# Mutating a minibinder against peptidyl-prolyl cis-trans isomerase

Target, peptidyl-prolyl cis-trans isomerase: MYRATITMDAGTIVMDLDPRLAPNTVNNFVGLARQGYYDGLTFHRVVPNFVIQGGCPQGTGTGGPGYKFRDEPVVAEYTLGAVAMANAGPHTNGSQFFITVGKTPHLNFKHTIFGEVKDPASQAVVDAIATTPTGPQDRPLDDVVLESITVEGD

Starting binder: SKEEKRELIYQGLLLSLIVSSDRFKSKEDVINYLKEIIPEEDLKEYGINPDEVYEEWEKIQNRR

Modelled complex:
Amino acid sequence: MYRATITMDAGTIVMDLDPRLAPNTVNNFVGLARQGYYDGLTFHRVVPNFVIQGGCPQGTGTGGPGYKFRDEPVVAEYTLGAVAMANAGPHTNGSQFFITVGKTPHLNFKHTIFGEVKDPASQAVVDAIATTPTGPQDRPLDDVVLESITVEGD
Amino acid sequence: SKEEKRELIYQGLLLSLIVSSDRFKSKEDVINYLKEIIPEEDLKEYGINPDEVYEEWEKIQNRR
């Protein structure tokens, strides 16, 4: 079990990552986070009542780390937001991830779920970011910058 | 309950369309994607119409 903390001006999001659910996906996310890969990237797409999505190196939704890896099918139901991989179709996971607003929908048909928002305070930060003003493509008018992602555990 | 699970499935389909929105060039693309990611028997069991999912997603995309 890992605990990841996303630090931003808007606040912090603490997430529990479960390598028993999706070992390769968690290992990829933790490895990228510990390398500073996400530092300075953004949540480039936010939709009220649904999602905040980020981790694209170009901030466009089309970028990634230069490799892709397989989906890990997970059936999970959370009471807080789910942490899951964005993709461009089956087995195209890279660096982009999203966090759901509120109670987790069924994602296990199309997205690898690899974690959950840890507490209500973190979920409130997620929900607040989801309502920031946006322009085209649901892009925040003021960037929501991931200052760092730190990871504890093993 | 079955109604709670229907709502979770419905919201999951909408969310997947939102995070995958760059892939779709037409309604047909969206409908084909929905049929690929959820078995037809689940659509029937929970009374989920892909056209209705598409229409709700389109409303979300048109909001600013």

All structures and binding changes here are computed predictions, not observations.

## Step 1: L to E at position 8, Q to R at position 11

In the binder's first helix, L8 rests on target P105 and shares a backbone hydrogen bond with H106, while Q11 grazes target F50 and P105. Are these mutations good or bad for predicted binding?

Good, and the pair becomes the current lead. E8 forms a salt bridge with target K103 and stays against P105. R11 lies on target F50 and hydrogen bonds to the backbones of N49 and V101. Both find polar partners, so either may explain the gain.

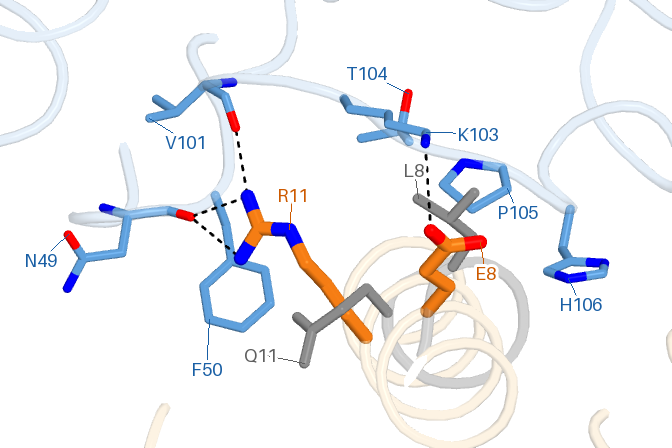
L to E at position 8 and Q to R at position 11 near target K103 and F50, with old side chains gray, new ones orange and target residues blue. Throughout, dashed lines are the polar contacts of just the one model drawn; a bond that most other predictions lack is treated as absent in the text.

## Step 2: L to R at position 15, E to A at position 36

Binder L15, in the first helix, nestles against target F50, V51 and T100. E36, in the second, forms a salt bridge with target K110. Put plainly, does the pair help or harm predicted binding?

It harms it greatly, leaving no reliable bound structure. A charge in a largely nonpolar patch and a lost salt bridge could both contribute.

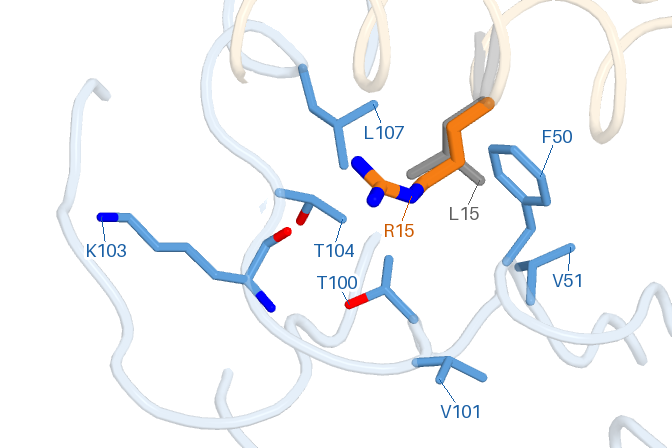
L to R at position 15, overlaid on the earlier pose, near target F50, V51 and T100.

## Step 3: I to W at positions 18 and 37

Binder I18, in the first helix, touches target V47 and F50, and its backbone hydrogen bonds to R45. I37, in the second, meets target F109 and K110. Would two tryptophans make predicted binding worse or better?

Much worse, with no dependable placement on the target. The rings may be too bulky at one site or both.

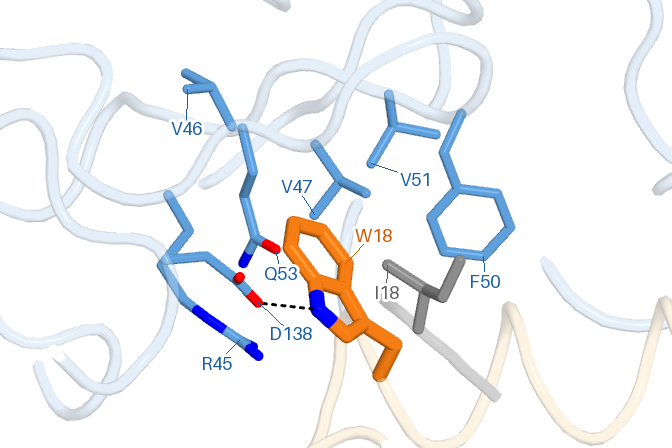
I to W at position 18 near target R45, V47 and F50.

## Step 4: E to F at position 8

Binder E8 pairs with target K103 and touches P105. Is phenylalanine here good or bad for predicted binding?

Bad, and the binder's position becomes uncertain. Phenylalanine cannot form the salt bridge, which probably matters beside this lysine.

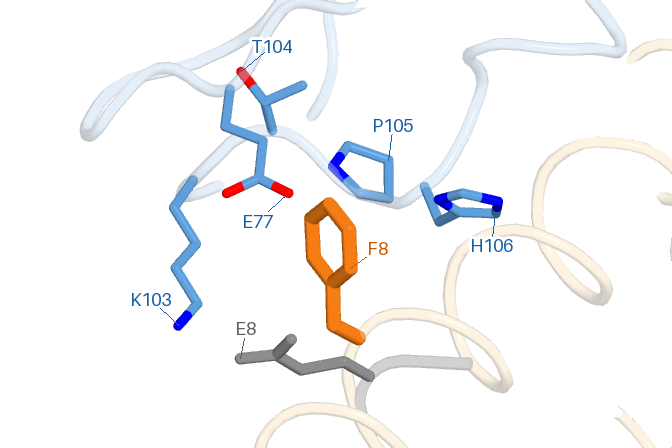
E to F at position 8 near target K103 and P105.

## Step 5: L to K at position 15, Q to R at position 61

Binder L15 sits against target F50, V51 and T100. Q61, in the fourth helix, only brushes target R45 and D138. Are these mutations expected to help or harm binding?

They harm it severely, and no trustworthy complex emerges. Burying a charge at position 15 is again a suspect, though this step cannot separate the two mutations.

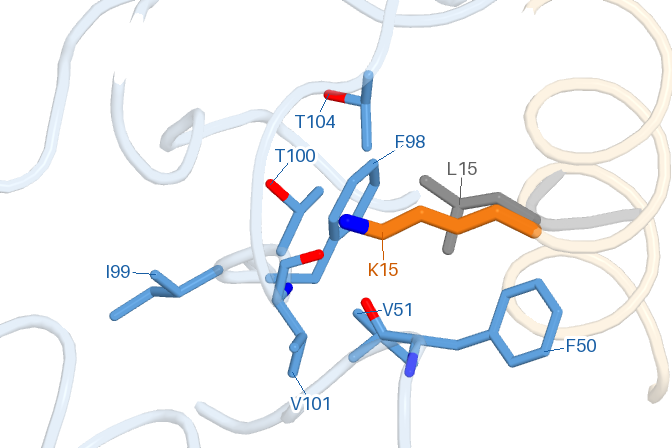
L to K at position 15, overlaid on the earlier pose, near target F50, V51 and T100.

## Step 6: K to L at position 5, I to V at position 18

In the binder's first helix, K5 touches target H106, and I18 touches target V47 and F50. Would this pair leave the modelled binder worse or better at binding?

Worse. L5 still meets target H106, and V18 keeps V47 and the backbone bond to R45 but loses F50. Binder V19 gains contacts with target R45 and A86, while R11 leaves target F50 and E36 loses its salt bridge. Valine may be too short, although the mutation at position 5 could share the blame.

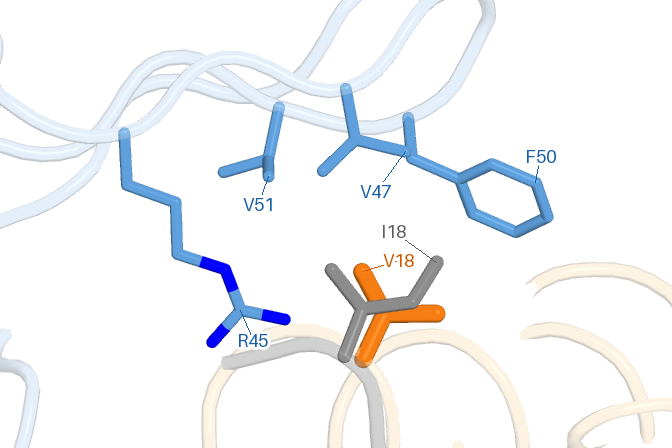
I to V at position 18 near target R45, V47 and F50.

## Step 7: L to G at position 15

Binder L15 fills the space by target F50, V51 and T100. Is removing its side chain good or bad for predicted binding?

Very bad, with no convincing bound arrangement. This mutation stands alone, so position 15 matters in itself. Glycine probably leaves a cavity and may loosen the helix.

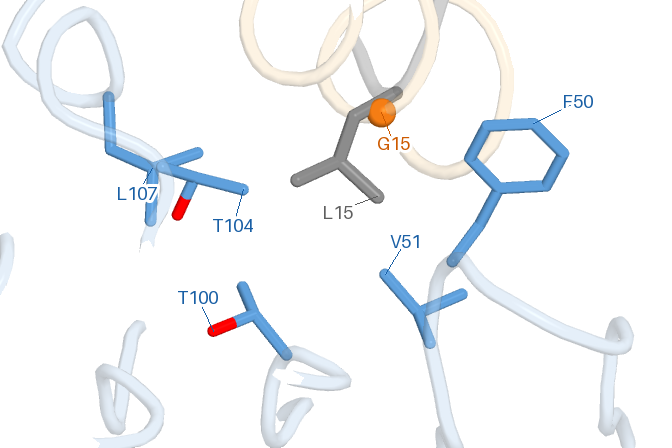
L to G at position 15 near target F50, V51 and T100.

## Step 8: I to S at position 18

Binder I18 covers target V47 and F50. Does serine help or harm computed binding?

It harms it greatly, and the binder cannot be placed reliably. A small polar side chain likely leaves this hydrophobic surface poorly covered.

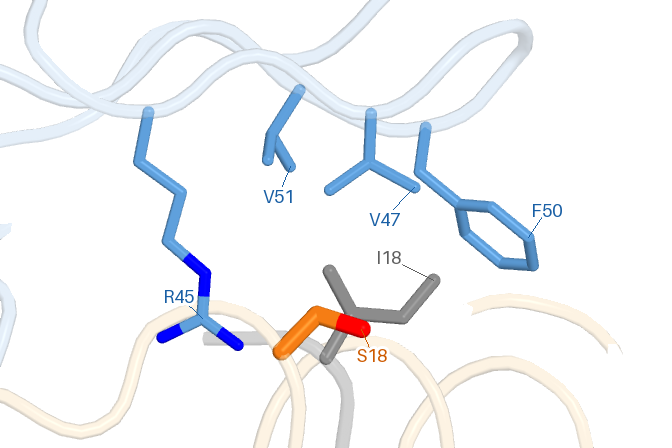
I to S at position 18 near target V47 and F50.

## Step 9: S to A at position 16

In the current lead, S16 of the first helix makes only faint contact with target H111. Would alanine make predicted binding worse or better?

Better, and this becomes the current lead. A16 settles against target F109, as does binder L15. Binder L13 reaches target L107 and S20 hydrogen bonds to target H111, though the contacts of binder E8, V19 and S21 with target P105, V51 and R45, respectively, disappear. Alanine favors helices and plausibly suits the aromatic ring better than a hydroxyl does.

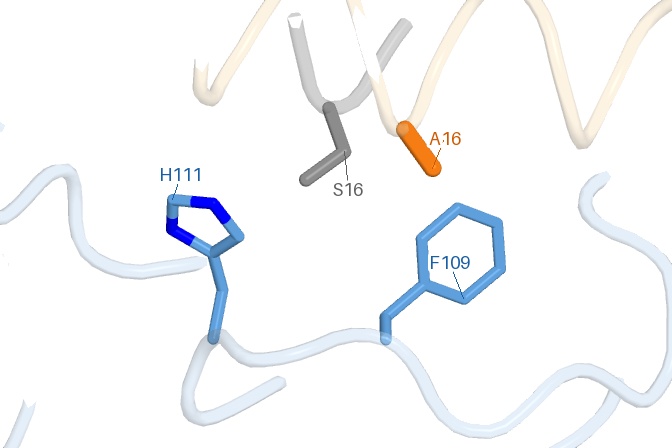
S to A at position 16 near target F109 and H111.

## Step 10: G to Q at position 12, Q to N at position 61

Binder G12, in the first helix, skims target P105, L107 and F109, and Q61 skims target R45. Is the pair good or bad for predicted binding?

Neither, so the current lead stays. Q12 lies against target P105 and L107, N61 has no lasting partner, and binder V19 regains target V51. The added contacts bring no evident benefit.

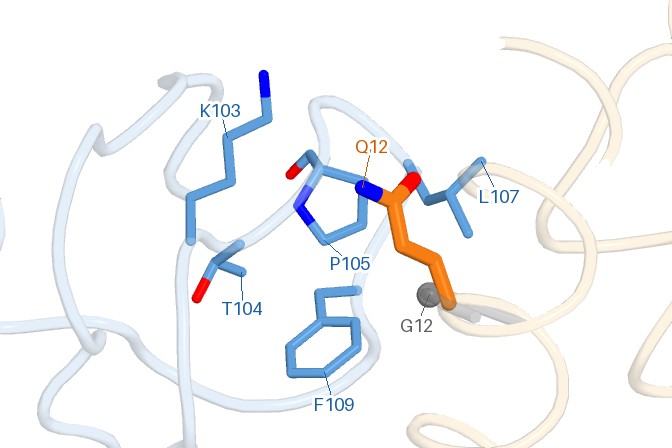
G to Q at position 12 near target P105, L107 and F109.

## Step 11: E to F at position 8, with A16 in place

Binder E8 now has its salt bridge to target K103 but also lies near the like-charged target E77. Is phenylalanine predicted to help or harm binding here?

It harms it badly, giving no credible bound structure. Any relief from repulsion seems outweighed by losing the salt bridge or adding a bulky ring.

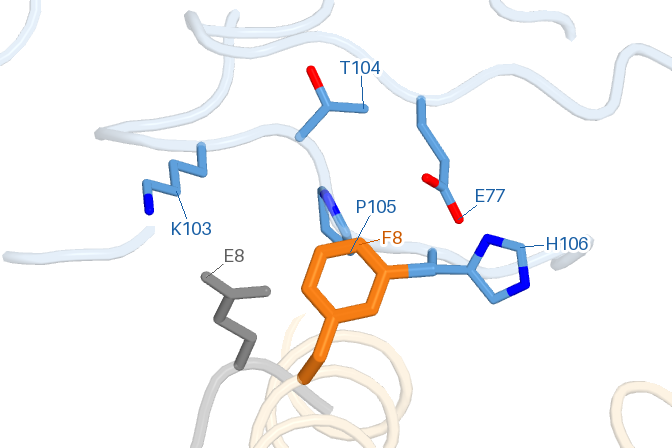
E to F at position 8 near target E77 and K103.

## Step 12: R to W at position 11, I to Q at position 18

Binder R11 hydrogen bonds to the backbones of target N49 and V101. It touches target F50, as does I18, which also meets target V47. Would these mutations make computed binding worse or better?

Far worse, and the binding mode is unresolved. Tryptophan cannot reproduce arginine's hydrogen bonding, and glutamine brings polarity to a nonpolar site. Either could be responsible.

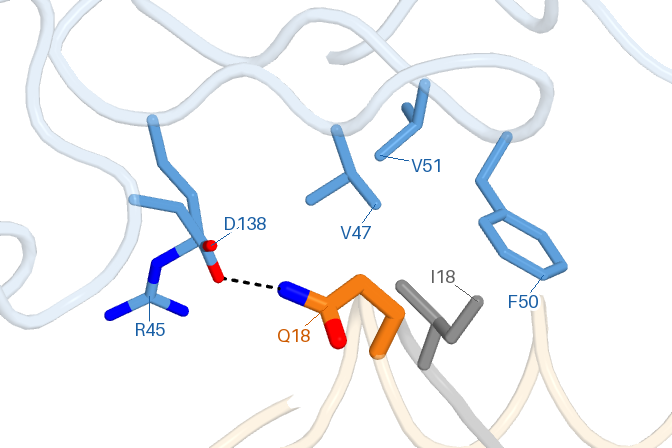
I to Q at position 18 near target V47 and F50.

## Step 13: E to A at position 8, I to F at position 9

Binder E8 pairs with target K103, while its neighbor I9 lightly touches target P105 and L107. Is this pair good or bad for predicted binding?

Very bad, with no dependable model of the complex. Losing the salt bridge fits the earlier results at position 8, but F9 may also interfere.

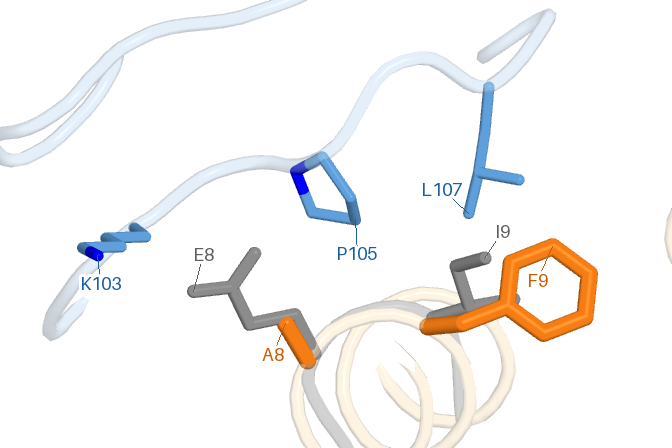
E to A at position 8 and I to F at position 9, overlaid on the earlier pose, near target K103, P105 and L107.

## Step 14: Q to R at position 61

Binder Q61 just reaches target R45. Does arginine help or harm predicted binding?

Neither, really, and the current lead stands. R61 makes no persistent target contact. This suggests that lysine at position 15 drove the loss in step 5, although that step used an earlier lead.

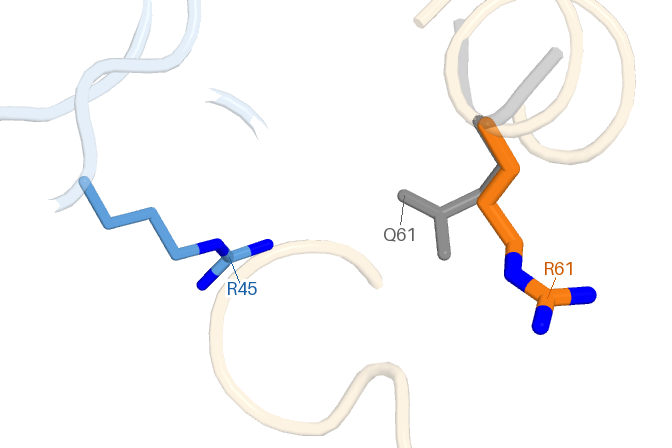
Q to R at position 61 near target R45.

## Step 15: G to W at position 12

Binder G12 sits at the fringe of target P105, L107 and F109. Would tryptophan make modelled binding worse or better?

Worse. W12 meets target P105 and L107, but binder L13 loses target L107 and L15 loses target F109. Glutamine was tolerated in step 10, so the larger ring may be displacing its neighbors.

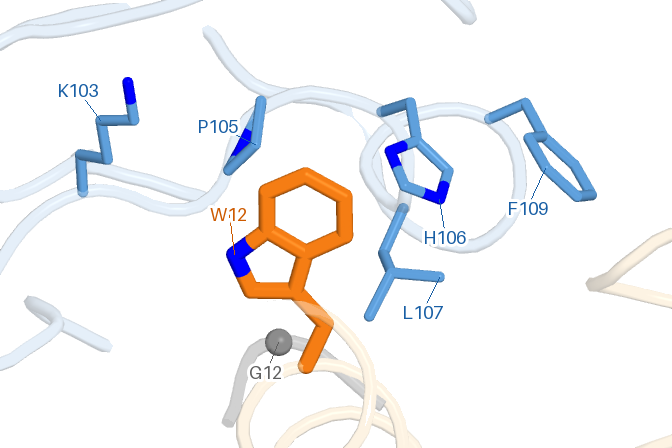
G to W at position 12 near target P105, L107 and F109.

## Step 16: R to Q at position 11, L to A at position 13

Binder R11 engages target N49, F50 and V101, and L13, on the same helix, rests on target L107. Are the shorter side chains good or bad for predicted binding?

Bad. Q11 only grazes target F50, and A13 has no stable partner. Binder L15 and I38 lose target F109 and L107, respectively, though E36 gains contact with target K110. Lost hydrogen bonds and lost nonpolar contact may both count.

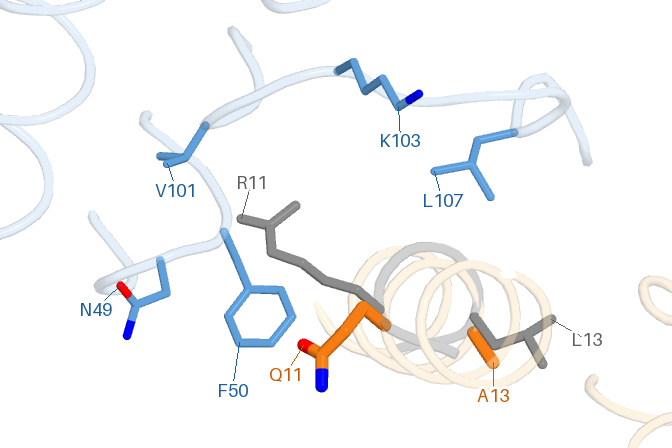
R to Q at position 11 and L to A at position 13 near target N49, F50, V101 and L107.

## Step 17: V to Y at position 19, R to D at position 23

Binder V19, in the first helix, fits against target F98 and H111. R23, in the following loop, touches target G89. Is the pair expected to help or harm binding?

It harms it greatly, leaving the binder without a reliable position. Tyrosine may crowd the target's rings, but the charge reversal cannot be ruled out.

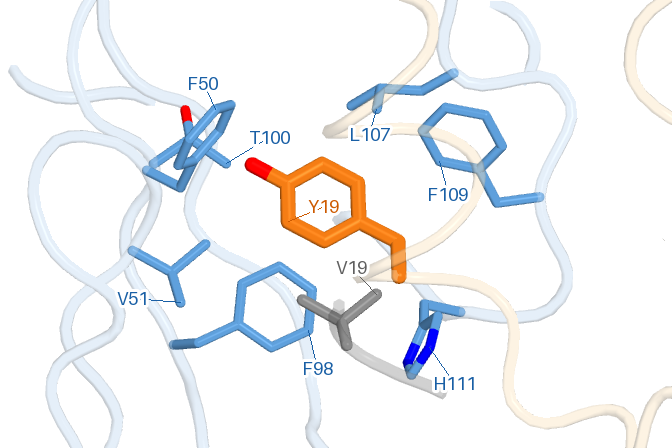
V to Y at position 19 near target F98 and H111.

## Step 18: I to L at position 37, R to N at position 64

Binder I37 touches target N108 and K110 and shares a backbone hydrogen bond with N108. R64, at the binder's C-terminus, has no consistent partner. Would these mutations make predicted binding worse or better?

Better, and the pair joins the current lead. L37 keeps the backbone bond and the contact with target K110. N64 hydrogen bonds to target T134 and the backbone of G135, while binder R63 gains a bond to the backbone of target V46. An anchored tail is a plausible reason, though neither mutation is tested alone.

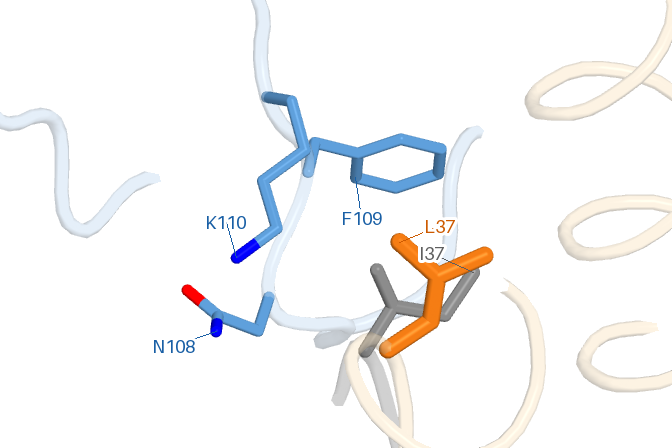
I to L at position 37 near target N108, F109 and K110.

## The resulting design

The best design overall carries the mutations from steps 1, 9 and 18: E8, R11, A16, L37 and N64. It is predicted to bind far better than the starting binder, with a confidently modelled interface.

Its sequence: SKEEKREEIYRGLLLALIVSSDRFKSKEDVINYLKELIPEEDLKEYGINPDEVYEEWEKIQNRN

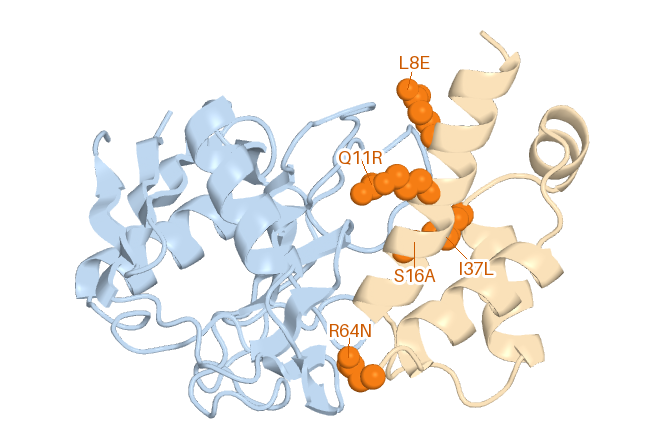
The whole final complex, with the target pale blue, the binder pale orange and side chains that differ from the start as orange spheres.

## What this target wants

The predictions favor a first helix with medium-sized nonpolar side chains at its center: L15 against target F50 and T100, I18 against target V47 and F50, and V19 against target F98 and H111. Beside them, a small A16 suits target F109, and L13 covers target L107.

Around this core they favor matched polar groups: an acid at binder position 8 for target K103, and arginine at 11 for the backbone of target N49. In the best design, binder E36 and L37 hold target N108 and K110, while R63 and N64 reach target V46, T134, G135 and D138. Binder position 61 appears tolerant.

The predictions argue against glycine at binder position 15, serine at 18, phenylalanine at 8 and tryptophan at 12. With less certainty, because these mutations come in pairs, they also disfavor a positive charge at 15, valine or glutamine at 18, and large aromatic rings at 9, 11, 18, 19 or 37.